The target is an MBG domain-containing protein from Hungatella, and the binder is an 81-residue miniprotein.

Target sequence: DLVSSGAVVKEGDLGKVSYVRAAGDENKNNVGDEISLTAEYAKNPNYTVEILPGTLTITEAEGNRVSAEGREVTYDGNTYGLTSASAEKEGSKLLYSTNGTEYSETAPTFTEAGTHTVYVKATNPNYKETEAVSAAVVIRPRNVTITVNSASKTYGTKDPEFTGNYDDLVSSGAVVKEGDLGKVSYVRAAGDENKN

Starting binder: SVTKYKLQLGIIAAEIPANKAGAAEAAEALREAPPGDLKRMLRLLAEFESHMNRVNELQREFAETKRKLERAIREAERRRQ

Predicted complex (target, then binder):
Amino acid sequence: DLVSSGAVVKEGDLGKVSYVRAAGDENKNNVGDEISLTAEYAKNPNYTVEILPGTLTITEAEGNRVSAEGREVTYDGNTYGLTSASAEKEGSKLLYSTNGTEYSETAPTFTEAGTHTVYVKATNPNYKETEAVSAAVVIRPRNVTITVNSASKTYGTKDPEFTGNYDDLVSSGAVVKEGDLGKVSYVRAAGDENKN
Amino acid sequence: SVTKYKLQLGIIAAEIPANKAGAAEAAEALREAPPGDLKRMLRLLAEFESHMNRVNELQREFAETKRKLERAIREAERRRQ
């Protein structure tokens, strides 16, 4: 206290002292802004005043929230991602992860059957980063039935070429893409290889 | 809000290139299909059409979300005045 120490001889010698943002810093309101503080006082020719400036630090606010909505579809060969995701506070960005540890700004998408868990969190220049929430993009396997045609042969002859309905499944769209089941072949069941 | 719709546009936009790539794969396979294999050609056309239908859905969702974003921006600007 400058009055108590005697550095200011009479109370009020420097007028009403106030502490304010420095000129040019009046409109800085974001985390990380460099804000200088100064004093205003009444000029008094009996004093030479030196001001040692202070600083104002703006810290991150709490209370941002993130949300995500998944979806469930049956495999159809198309690519799907989350139905939606959002954050509550203006200026937020979303970060996405498929493993919970490595995050990217690009929303992930999926084509293959499975339960694809997506973790989402939000960042904001003026708010603390949110905890992650999760949502699932579920792509259910497609049911198909392969029918193997019966055949016959005379004892001691070579097997005929076995056949089935796979080409019809592809033509009908029951198998969504040609090649999804690899090279389909019709063979004797395991254990029946040597029956003649 | 403005942030809600801006973020939603990003989600929709991420799905579009993946489905366009699927359509391009089907188109390439169709160009390479044997000339007499009409069943395969029809299936490949159906695969192409499925991907393009998804792209069209996503483009419609994008347009709707963009309109909502534009309205939210105008509302936010009015409150600032």

The site spans strands and loops. The binder's first helix lies against target strand residues, including Ser84 to Ala87, Leu94 and Tyr96, and reaches the loop around Thr79. Its second helix meets that loop at Asn78 and extends to another, around Val170 to Glu178.

All structures and effects on binding here are computed judgments of the interface, with nothing measured. Each step mutates the template, meaning the best design so far. Mutations always refer to the binder.

## Step 1: Ile11His, Lys39Phe, Arg40Trp

The Ile11His, Lys39Phe, Arg40Trp variant is built from the starting design and is predicted to be a much weaker binder. In the template, Ile11 packs against the target's Ala85 and Tyr96, Lys39 touches Ser171, and Arg40 forms a salt bridge with Glu178. The variant has no reliable pose. Losing hydrophobic packing or positive charge could each hurt, but their effects can't be separated.

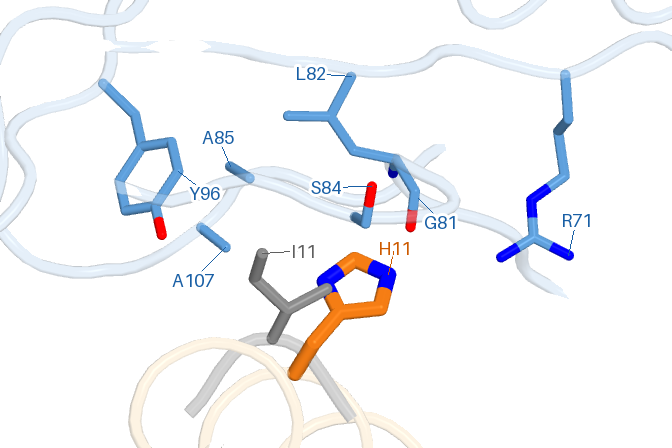
Ile11His laid onto the template's pose near Ala85 and Tyr96, with the old side chain gray, the new one orange and target residues blue. In every panel, a dashed line is a polar contact in that particular model; only those that persist from model to model count as bonds in the text.

## Step 2: His51Glu

Let's talk about His51Glu, which is predicted to hurt binding. The binder's His51 hydrogen-bonds to the target's Asn78, and with glutamate the complex can't be placed confidently. Glutamate can hydrogen-bond too, so its charge or shape is the likely problem. His51 stays.

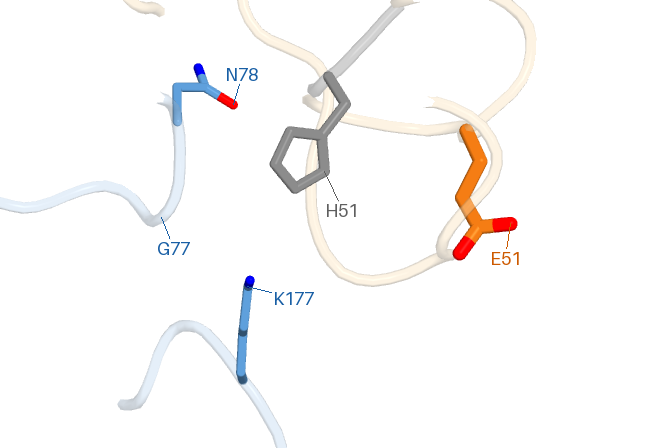
His51Glu laid onto the template's pose beside Gly77, Asn78 and Lys177.

## Step 3: Leu7Asp

Introducing Leu7Asp sharply lowers predicted affinity. Leu7 rests on the target's Ser86, Ala87 and Leu94, while the aspartate variant finds no convincing position. A carboxylate pressed against this largely nonpolar patch would probably shed water with little in return.

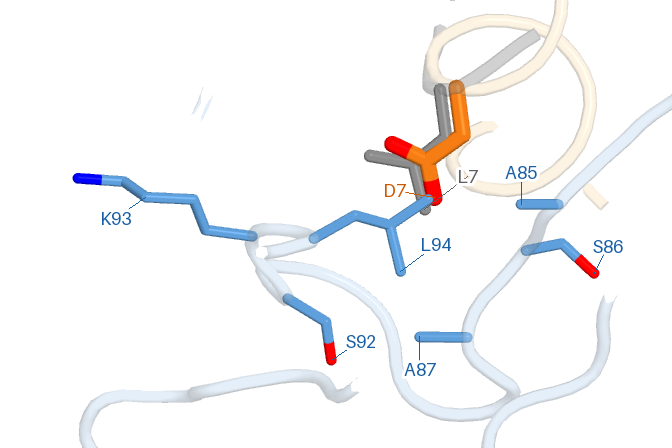
Leu7Asp with the target's Ser86, Ala87 and Leu94.

## Step 4: Leu7Ile, Gln8His, Glu15Arg

Flag on Leu7Ile, Gln8His and Glu15Arg: a large predicted affinity loss. Besides Leu7's packing, the template has a hydrogen bond from Gln8 to the backbone of the target's Thr83 and a salt bridge from Glu15 to Arg71. The variant's pose is uncertain. Putting arginine opposite Arg71 could turn attraction into repulsion, though the other mutations may contribute.

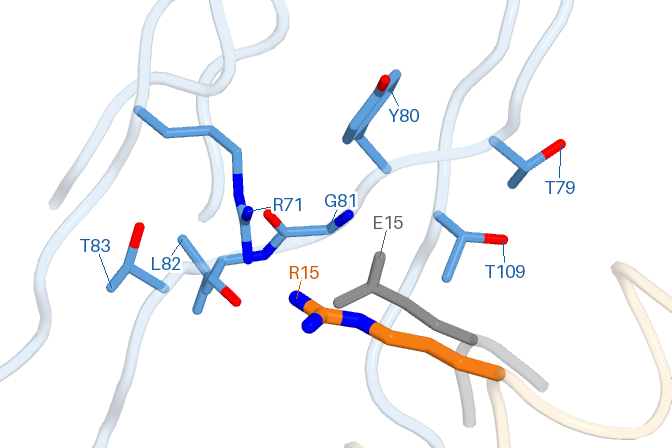
Glu15Arg laid onto the template's pose near Arg71, Tyr80 and Gly81.

## Step 5: Lys39Ile

The Lys39Ile variant is modelled as a far weaker binder, with no dependable pose. Lys39 only packs against the target's Ser171, which hardly explains so large a drop. Its positive charge may suit the nearby Asp167 and Asp168, but that is an inference.

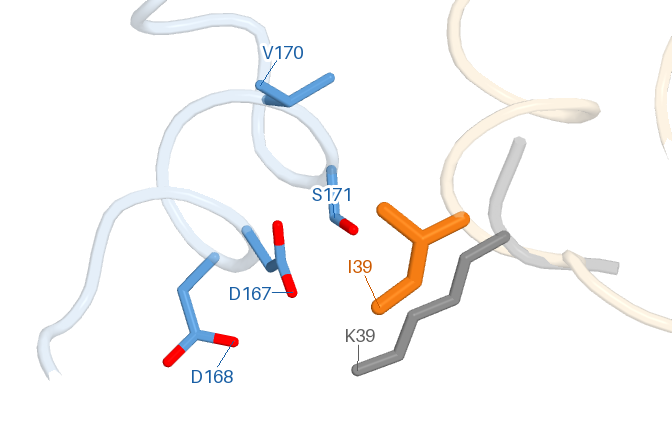
Lys39Ile laid onto the template's pose near Asp167, Asp168 and Ser171.

## Step 6: Glu25Ala, Arg40Asn

Next come Glu25Ala and Arg40Asn, which together are expected to hurt binding. Glu25 has no steady target contact, whereas Arg40 pairs with the target's Glu178. The variant can't be positioned reliably. Short, neutral asparagine cannot make that salt bridge, so it is the likelier cause.

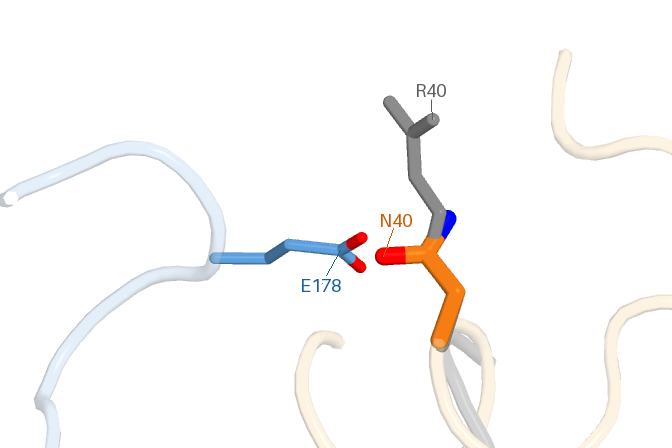
Arg40Asn with the target's Glu178.

## Step 7: Arg54Glu

Introducing Arg54Glu greatly reduces computed affinity. Arg54 sits close to the target's Arg71, so reversing its charge looks attractive on paper. But it also packs against Asn78 and Tyr80, and the glutamate variant has no trustworthy pose. The fit of the long arginine side chain seems to outweigh any repulsion.

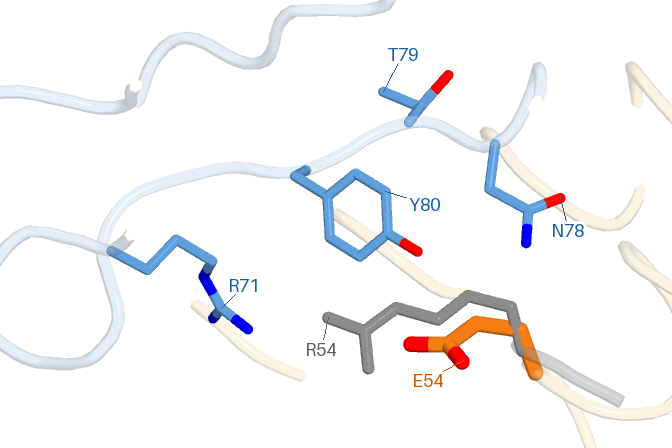
Arg54Glu laid onto the template's pose among Arg71, Asn78 and Tyr80.

## Step 8: Leu7Ile, Ala18Met

Flag on Leu7Ile with Ala18Met: a predicted loss of affinity. In the template, Leu7 covers the patch around the target's Leu94 and Ala18 sits against Thr79. The variant's placement is unresolved. Isoleucine's early branch may fit poorly, or methionine may crowd Thr79. The starting design remains the template.

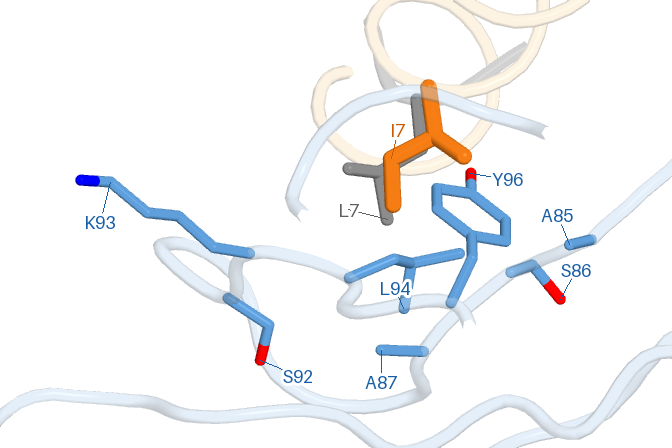
Leu7Ile beside the target's Ser86, Ala87 and Leu94.

## Step 9: Val2Ala, Glu47Gln

The Val2Ala, Glu47Gln variant is predicted to be the stronger binder. Position 2 has no steady target contact either way. Gln47 still packs against the target's Lys177, but its hydrogen bond goes to the backbone of Val176, where Glu47 used that of Glu178. The binder's Thr3 and Arg43 lose bonds to the target backbone, so the contacts don't readily explain the gain. Both mutations enter the template.

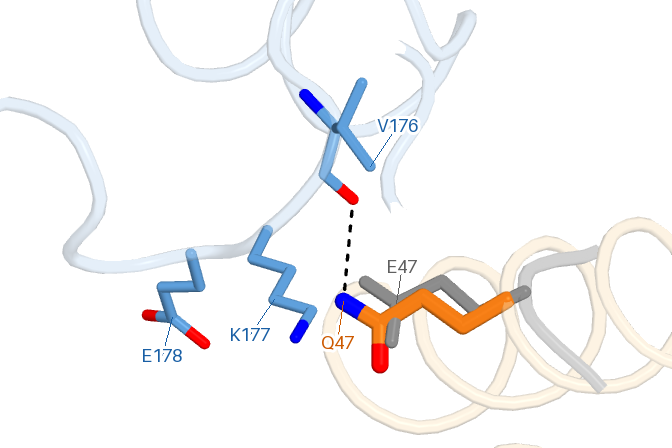
Glu47Gln beside the target's Val176, Lys177 and Glu178.

## Step 10: Arg43Tyr, Ser50Ala

Consider Arg43Tyr with Ser50Ala, a pair predicted to hurt binding badly. Arg43 now packs against the target's Val170 and forms a salt bridge with Glu178, while Ser50 hydrogen-bonds to Asn78. No clear pose emerges for the variant. Tyrosine lacks the charge and alanine the hydroxyl, and either loss could matter.

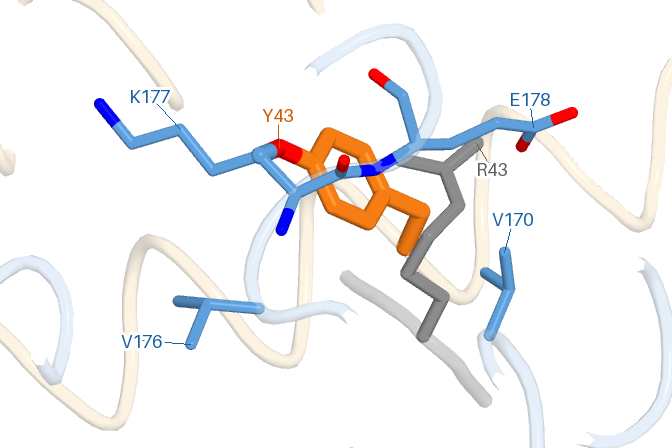
Arg43Tyr near the target's Val170 and Glu178.

## Step 11: Ser1Thr, Leu7Asn, Ala18Gly

Introducing Ser1Thr, Leu7Asn and Ala18Gly leaves predicted affinity about the same. Asn7 keeps contact with the target's Leu94 but gives up Ser86 and Ala87. Gly18 only grazes Thr79, and Thr1 newly brushes Glu90. The binder's Thr3 gains hydrogen bonds to Glu90 and Gly91, perhaps offsetting the lost packing. Asparagine's tolerance here suggests that charge was much of aspartate's problem at position 7. The template is unchanged.

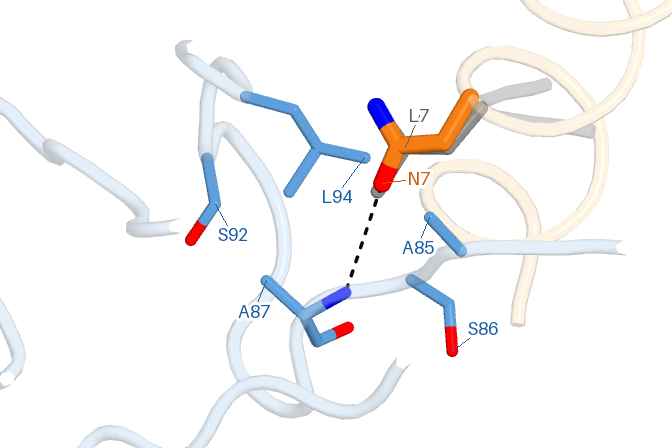
Leu7Asn with the target's Ser86, Ala87 and Leu94.

## Step 12: Glu15Asp, Ala18Gly, Gly22Lys

Flag on Glu15Asp, Ala18Gly and Gly22Lys: a predicted affinity gain. Asp15 gives up the salt bridge to the target's Arg71, but hydrogen-bonds to Thr79 and the Gly81 backbone while still packing on Tyr80 and Thr109. Gly18 makes only light contact with Thr79. Lys22 reaches Gly77, Thr79 and Thr111, where glycine had no steady contact.

Elsewhere, the binder's Arg54 gains a bond to the Thr79 backbone, and Ser50 loses its bond to Asn78. A closer fit around this loop may explain the gain, though no single mutation can take the credit. All three carry forward.

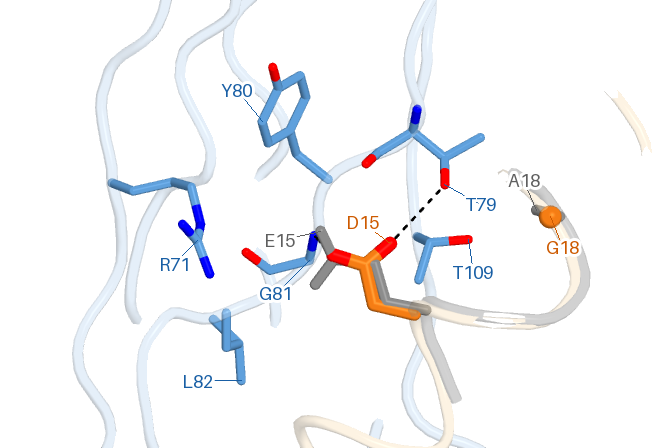
Glu15Asp and Ala18Gly near the target's Arg71, Thr79, Tyr80 and Gly81.

## Step 13: Ile11Met, Arg43Val

The Ile11Met, Arg43Val variant is expected to bind far more weakly. In the template, Ile11 meets the target's Ala85 and Tyr96, and Arg43 lies against Val170. The variant lacks a credible pose. Both replacements are hydrophobic, so nonpolar character alone seems insufficient at one or both positions.

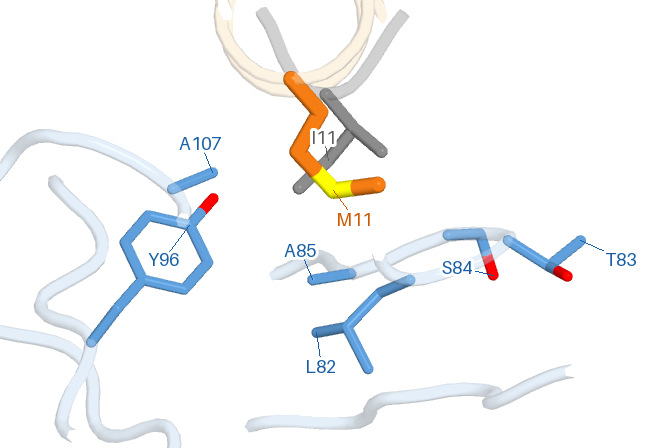
Ile11Met beside the target's Ala85 and Tyr96.

## Step 14: Lys4Leu, Arg43His, Gln47Ile

Let's look at Lys4Leu, Arg43His and Gln47Ile, which are predicted to hurt binding severely. Position 4 just skims the target's Ser86 before and after. His43 keeps the Val170 contact and adds bonds to the Val170 and Val176 backbones, while Ile47 packs on Val176 in place of glutamine's hydrogen bond.

The binder's Asp15 also loses Thr109, and Arg54 its bond to Thr79. New contacts apparently fail to make up for these losses and the missing charges, so Gln47 and the rest of the template stay.

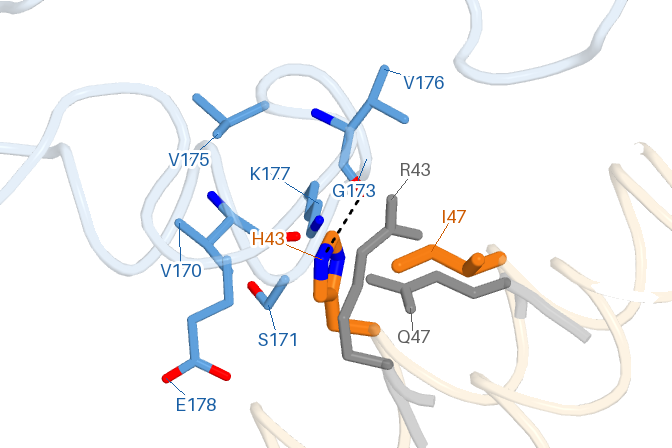
Arg43His and Gln47Ile near the target's Val170, Val176 and Glu178.

## Step 15: Gln47Asp

Introducing Gln47Asp raises predicted affinity. Gln47 bonds to the backbone of the target's Val176, whereas Asp47 packs against Lys177 and bonds to the Glu178 backbone. The binder's Lys22 gains a bond to the Gly77 backbone and contact with Asn78, and Lys39 meets Leu169.

A negative charge may suit Lys177, but the original glutamate had that too, so aspartate's shorter reach probably matters as well. Asp47 joins the template.

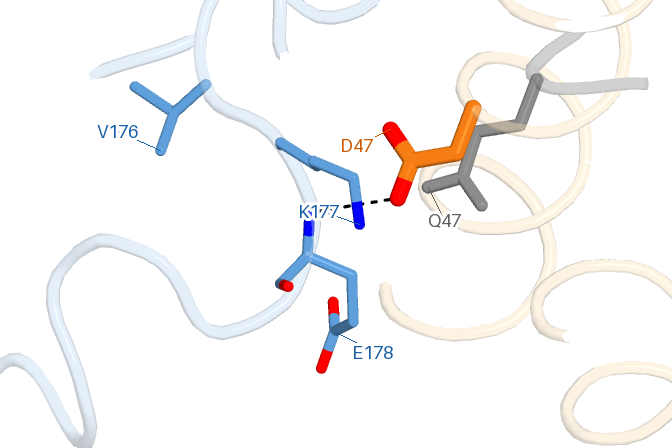
Gln47Asp with the target's Val176, Lys177 and Glu178.

## Step 16: Leu7Met, Arg43Leu, Asp47Val

Flag on Leu7Met, Arg43Leu and Asp47Val: a steep predicted drop in affinity. Met7 keeps leucine's contacts and adds the target's Ser92. Arg43, by now forming salt bridges with Asp167 and Glu178 and a bond to the Val176 backbone, gives way to a leucine that only packs on Val170. Val47 loses the Glu178 bond and scarcely reaches Val176.

The binder's Asp15 also loses contacts on the other side of the site. Stripping out the polar network is the likeliest explanation.

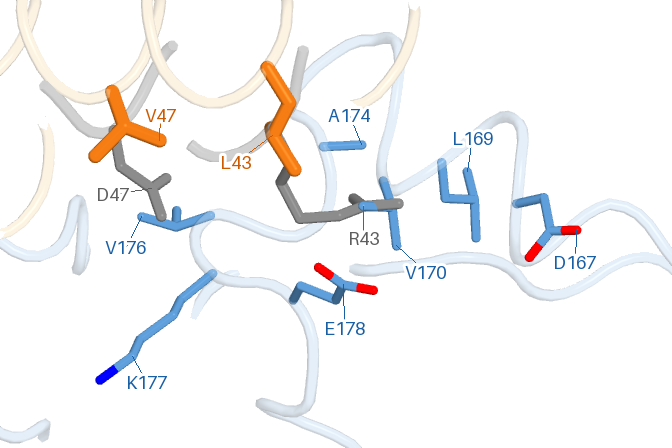
Arg43Leu and Asp47Val near the target's Asp167, Val170, Val176 and Glu178.

## Step 17: Asp47Gln, Lys66Ala

The Asp47Gln, Lys66Ala variant is computed to be the weaker binder. Position 66 has no steady target contact in either form. Gln47 still touches the target's Lys177, but its hydrogen bond returns to the Val176 backbone. The binder's Lys22 loses its bond to Gly77, Lys39 leaves Leu169, and Arg43 trades Tyr166 for Val170. This largely reverses step 15, pointing to position 47, although Lys66Ala may contribute. The template keeps Asp47.

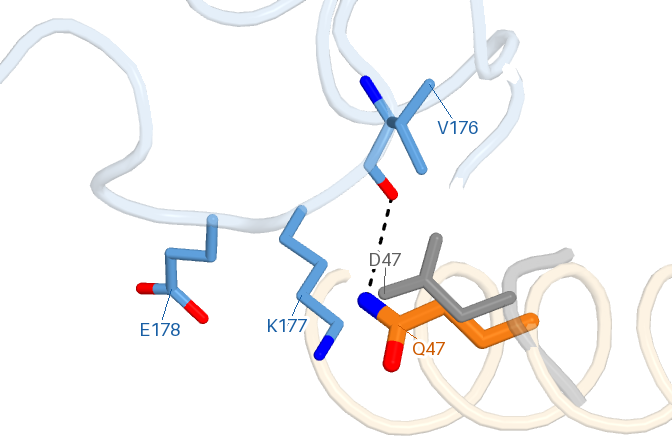
Asp47Gln beside the target's Val176, Lys177 and Glu178.

## What this target wants

The best design comes from step 15 and carries Val2Ala, Glu15Asp, Ala18Gly, Gly22Lys and Glu47Asp. It is predicted to bind far better than the start, with a confidently modelled interface.

Final binder: SATKYKLQLGIIAADIPGNKAKAAEAAEALREAPPGDLKRMLRLLADFESHMNRVNELQREFAETKRKLERAIREAERRRQ

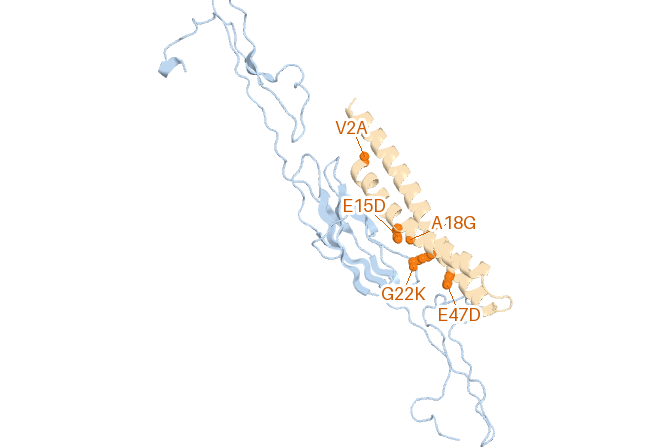
The final complex, with the target pale blue, the binder pale orange and side chains that differ from the start as orange spheres.

On the first helix, the predictions favor Leu7 and Ile11 against the target's strands, with Gln8 bonding to the Thr83 backbone. Around the target's Thr79 loop they favor Asp15, Gly18 and Lys22 as a set: a short hydrogen-bonding acid, a minimal residue and a long side chain that reaches the loop. The binder's Asn19, Ser50, His51 and Arg54 add hydrogen bonds to Asn78 and Thr79.

On the second helix, they favor the long, positive Lys39, Arg40 and Arg43 facing the target's Asp167 to Glu178 stretch, and a short, acidic Asp47 beside Lys177. Positions 40 and 43 are changed only alongside other mutations, so their individual importance is less certain.

The predictions argue against aspartate at 7, glutamate at 51 or 54, and isoleucine at 39. They also disfavor every combination that replaces either Arg40 or Arg43, or puts a hydrophobic residue at 47. Overall, they favor nonpolar packing on the strands and well-fitted polar and charged side chains on the loops.